The target was the HTH crp-type domain-containing protein from Sphingomonadales.

Target sequence: MAFPELFERFAVEVLPLGVSDGTHLRFQSVARFVTARAGDAPFRGNGKDQIAFVASGSTKLVAQASQGREQVVAFHFAGDLVSIPSSTAHAYSLCALEDCELVYFPADKFLALAQEESGMVAEVLTRALRALERCREKTVALGRKTAQEKLASFLVTMNDRVGAVEGNQQEMSLPMSRKDIGDSLGLTIETVSRQFSELRSLGLIETQGRSGIRLLDLEGLKARAGHVLAAA

Starting minibinder: DGRERADITVDRADDLRDFVQALIPLYDAKDRRGRHGRDFREVLRQILKAVFRLVNQAPHLVAELLFIIADNQ

All structures and outcomes here are computed predictions of the interface, not laboratory measurements.

The starting binder served as the reference until a design outperformed it. The first design combined Y27K and F67I. Binder Y27 had touched target S118 and hydrogen-bonded to the Q115 backbone, while binder F67 lay among target A63, A65, R69, E70, Q71 and H90. The variant was predicted to bind far less strongly than the reference. No reliable placement emerged. Losing either aromatic ring could have been responsible.

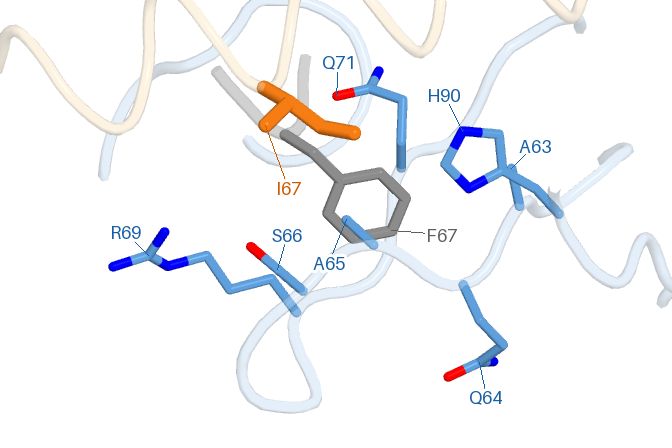
F67I beside target A63, A65, R69, Q71 and H90, with the old side chain gray, the new one orange and target residues blue. In every panel, a dashed line is a polar contact in that particular model; only those that persist from model to model count as bonds in the text.

Next came R41Y and V51Y in the binder's second helix. R41 had grazed target E116, and V51 had rested against target L125, A128 and L129. With these swaps, predicted binding weakened sharply, and the complex could not be modeled with confidence. Tyrosine may have been too bulky for valine's place, though R41Y could have contributed.

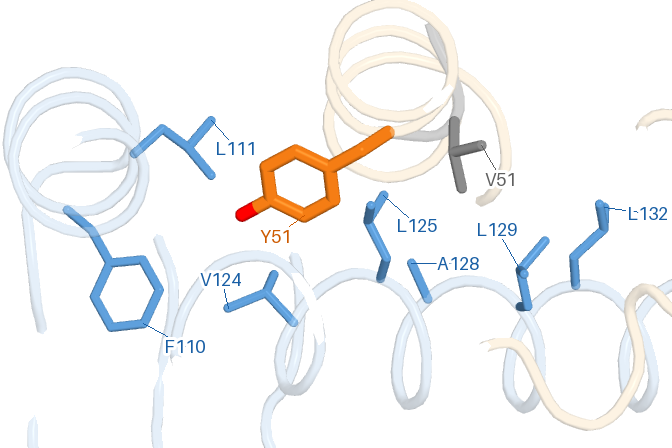
V51Y among target L111, V124, L125, A128, L129 and L132.

H60D replaced a binder histidine that lay against target P85 and Y92 and hydrogen-bonded to Y92. The modeled complex suggested tighter binding, and this design became the reference. Aspartate kept the hydrogen bonds, and binder A63 gained contact with target H90. A smaller polar side chain probably let the binder settle against this target loop.

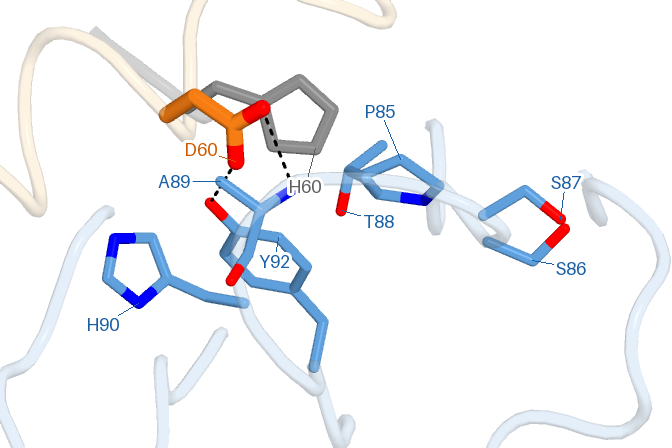
H60D beside target P85, T88, A89, H90 and Y92.

L54F enlarged a binder leucine that touched target L132. It left the binder's predicted hold looser. Phenylalanine still reached L132, but binder P59 lost target L61, and binder E64 lost its hydrogen bond to target H90. The ring may have nudged the helix without finding a new partner.

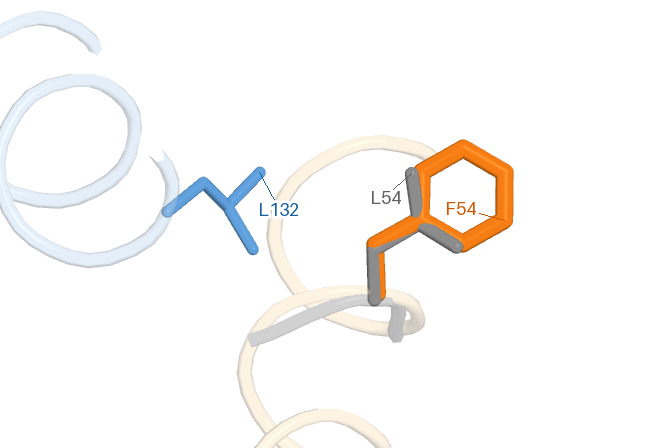
L54F next to target L132.

R41H was paired with N56D. In the reference, binder R41 hydrogen-bonded to the backbone of target E116, while binder N56 bonded to target D49 and S83 and touched P85. The pair shifted predicted binding unfavorably. H41 bonded to the target's Q115 backbone instead. D56 kept S83 and P85 but put a negative charge beside target D49, a plausible source of repulsion, although this swap was not tested alone.

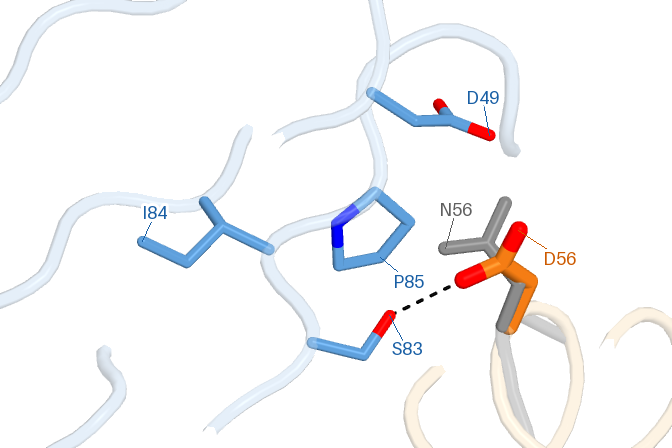
N56D near target D49, S83 and P85.

Another design combined A6G, at a binder position without stable target contact, with F67E, at the ring nestled between target A63, A65, R69 to Q71 and H90. It was predicted to bind less strongly. G6 found no partner, E67 hydrogen-bonded to target S66 and Q71, and binder E64 lost target H90. The new bonds probably could not replace the ring's broad packing, and glycine may also have destabilized the first helix.

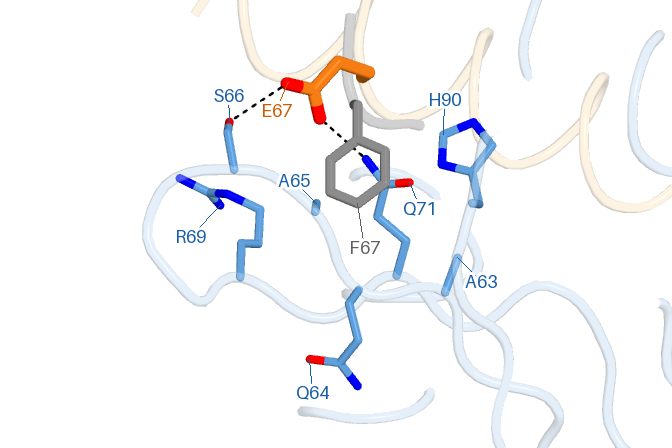
F67E beside target A63, A65, S66, R69, Q71 and H90.

V51A shortened the binder valine facing target L125, A128 and L129, while E64Q neutralized the binder glutamate bonded to target H90. With both swaps, predicted binding held about steady, and the reference was retained. Both new residues made only glancing contacts, while binder D60 gained target T88. Neither original side chain seemed essential, and position 51 appeared to accept shrinking more readily than enlargement.

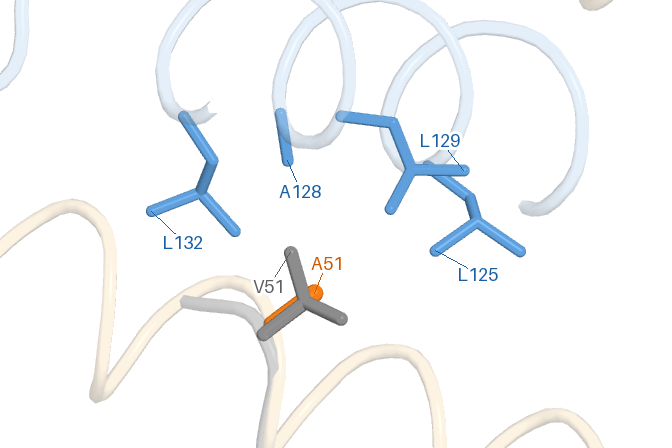
V51A facing target L125, A128, L129 and L132.

A13I and P25A both altered the binder's first helix. A13 had only brushed target E133, and P25 had no lasting target contact. The modeled complex suggested much tighter binding, making this the new reference. The binder shifted, bringing I13 against target C135 and R136, binder T9 and V10 against target T139, and binder D7 into a salt bridge with target R144. Binder L16, R17 and V20 gave up earlier contacts. Isoleucine offered more nonpolar surface, and removing proline may have regularized the helix, but their contributions could not be separated.

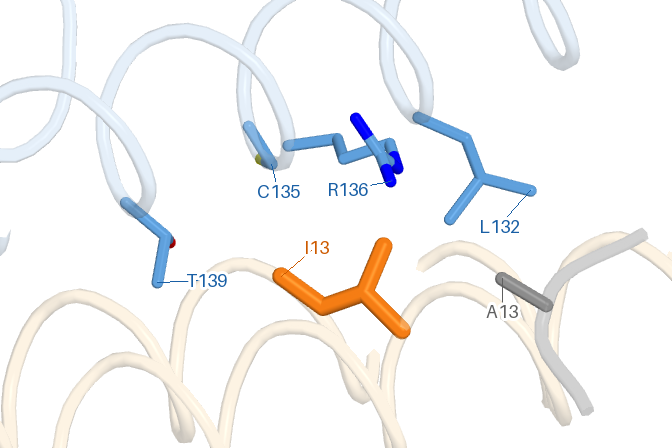
A13I near target L132, C135, R136 and T139, with the old binder laid onto the new pose.

L48V and D60T were tried together. Binder L48 had contacted target L111, Q115, V121 and L125, and binder D60 had touched and hydrogen-bonded to target Y92. The swaps left the predicted hold much looser. T60 preserved the hydrogen bonds, but V48 reached only L125, and the new contacts of binder D7, T9 and V10 disappeared. Valine was probably too short for this patch, though D60T may have shared the blame.

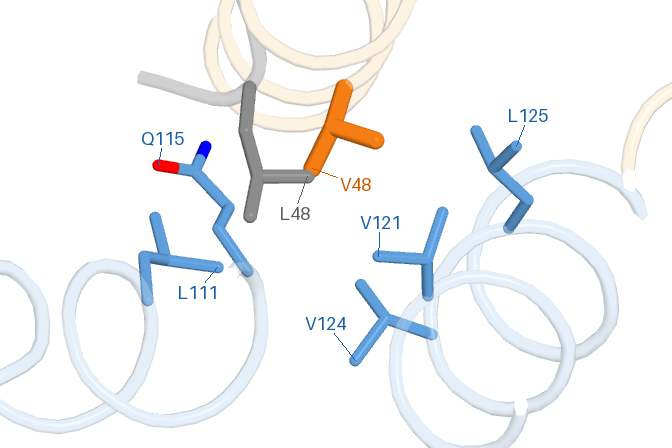
L48V facing target L111, Q115, V121, V124 and L125.

L65M changed a binder leucine resting against target T139 and L142. It shifted predicted binding very unfavorably. Methionine kept both partners, but binder T9 and V10 lost target T139, and V10 also lost target V140. The local contacts did not explain so large an effect; perhaps leucine's branched shape helped position the first helix.

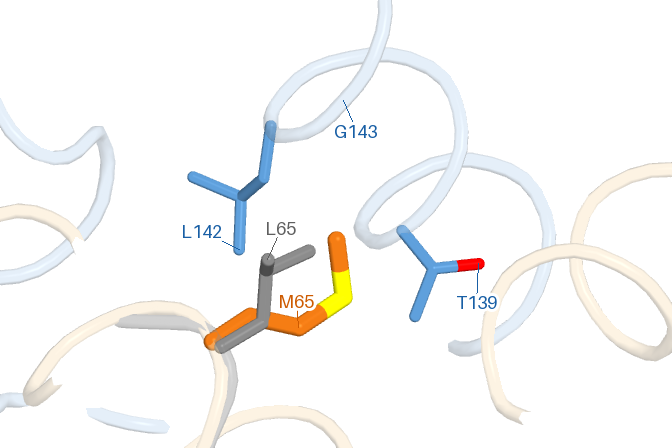
L65M beside target T139, L142 and G143.

R17N was combined with V20M. Binder R17 had formed a salt bridge with target E133 while lying near the like-charged R136, and binder V20 had touched target L132. The variant was predicted to bind less strongly. N17 only skimmed target L129 and L132. M20 reached target A128 and L132, while binder V55 lost L132. Asparagine may have offered too little in exchange for the salt bridge, or M20 may have crowded V55.

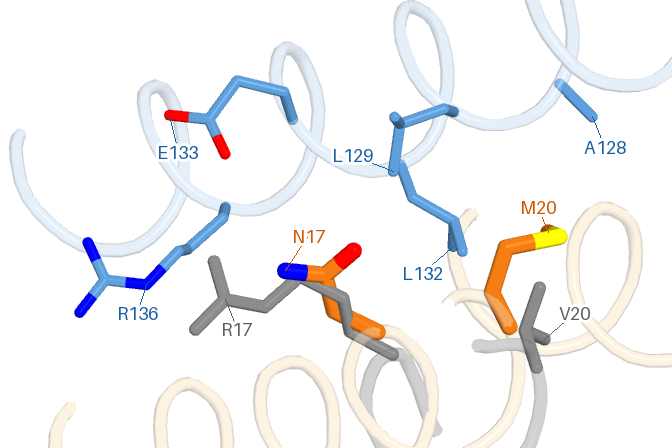
R17N and V20M near target A128, L129, L132, E133 and R136.

Y27L and L66N changed binder residues that had contacted target V121, and target Q71 and L142, respectively. With these swaps, predicted binding weakened greatly. No dependable binding arrangement was found. Polar asparagine was probably a poor partner for L142, but this design also removed the ring at 27, so the cause remained ambiguous.

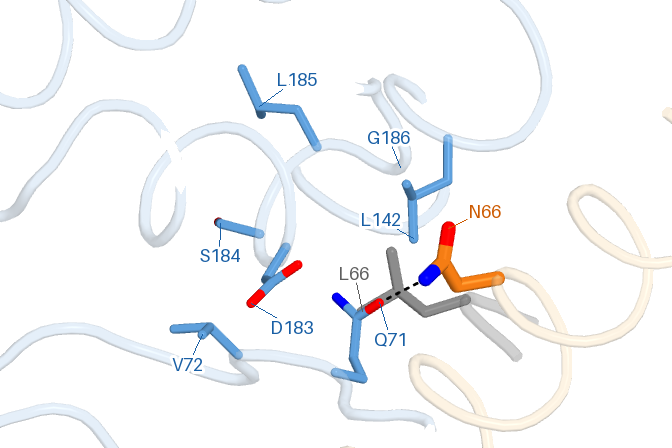
L66N near target Q71, V72, L142, L185 and G186.

D71T replaced the binder aspartate that formed a salt bridge with target R69. The modeled complex suggested much looser binding. Neutral threonine scarcely reached R69, and the first helix rearranged its contacts, with binder T9 losing target T139 and binder I13 trading target C135 for L132. The charge pair probably anchored the binder's C-terminal end.

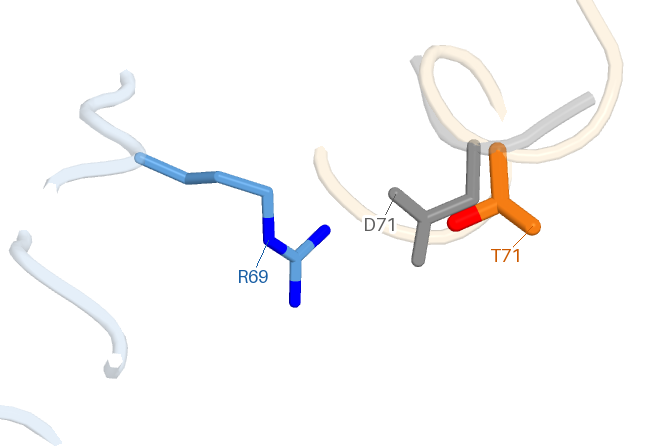
D71T next to target R69.

A6H enlarged a binder alanine that now lightly touched target T139 and G143. It left the predicted hold far looser. The binder moved, H6 found no consistent partner, and binder D7, T9 and V10 lost target R144 and T139. Histidine probably did not fit where the first helix approached the target so closely.

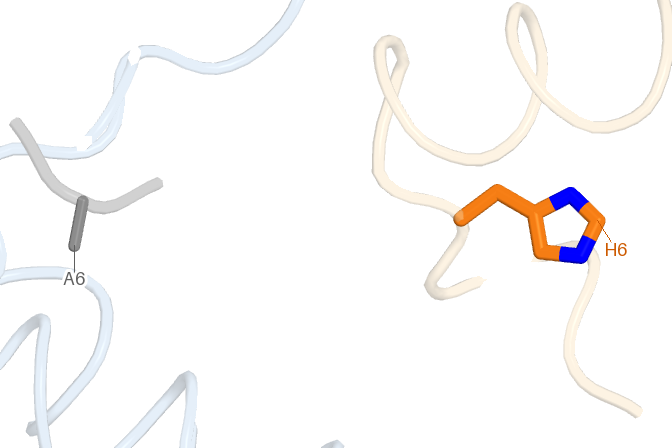
A6H, with the old binder laid onto the new pose and no target residue close enough to be drawn.

R17M was paired with L44N. Binder R17 lay between the attraction of target E133 and the repulsion of target R136, while binder L44 had no persistent target contact. The pair shifted predicted binding favorably and became the reference. M17 lay along target L129, L132, E133 and R136. N44 hydrogen-bonded to target S118 and the Q115 backbone and touched V121, and binder Y27 gained a bond to the S118 backbone. Methionine plausibly removed the repulsion while covering more surface than asparagine had at 17, but the bonds from N44 could equally have explained the gain.

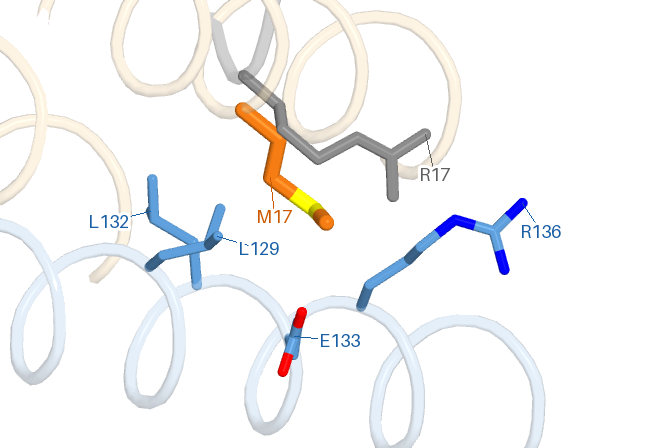
R17M against target L129, L132, E133 and R136.

This was the best design overall. It carried A13I, R17M, P25A, L44N and H60D, had a confidently modeled interface, and was predicted to bind far better than the start.

Final minibinder: DGRERADITVDRIDDLMDFVQALIALYDAKDRRGRHGRDFREVNRQILKAVFRLVNQAPDLVAELLFIIADNQ

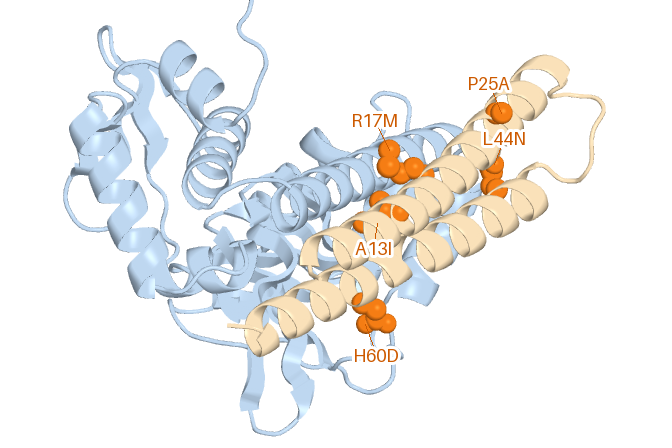
The whole final complex, with the target pale blue, the binder pale orange and side chains that differ from the start as orange spheres.

The predictions favored nonpolar coverage of the target's helical surface from L111 to L142. Binder I13 and M17 supplied it from the first helix, and L48, F52, V55, L65 and L66 from the second. They also favored keeping aromatic rings at binder 27 and 67 and having alanine at 6 and 25, although the evidence for 13, 17, 25, 27, 44, 48, 66 and 67 came only from paired swaps.

Around that core, the favored binder residues were short and polar: N44 for target Q115 and S118, neutral N56 for target S83, D60 for target Y92, and the acids D7 and D71 for target R144 and R69. The predictions argued against bulky rings at binder 6, 51 or 54, a shorter side chain at 48, methionine at 65, asparagine at 66, an acid beside target D49, and removing the charge at binder 71.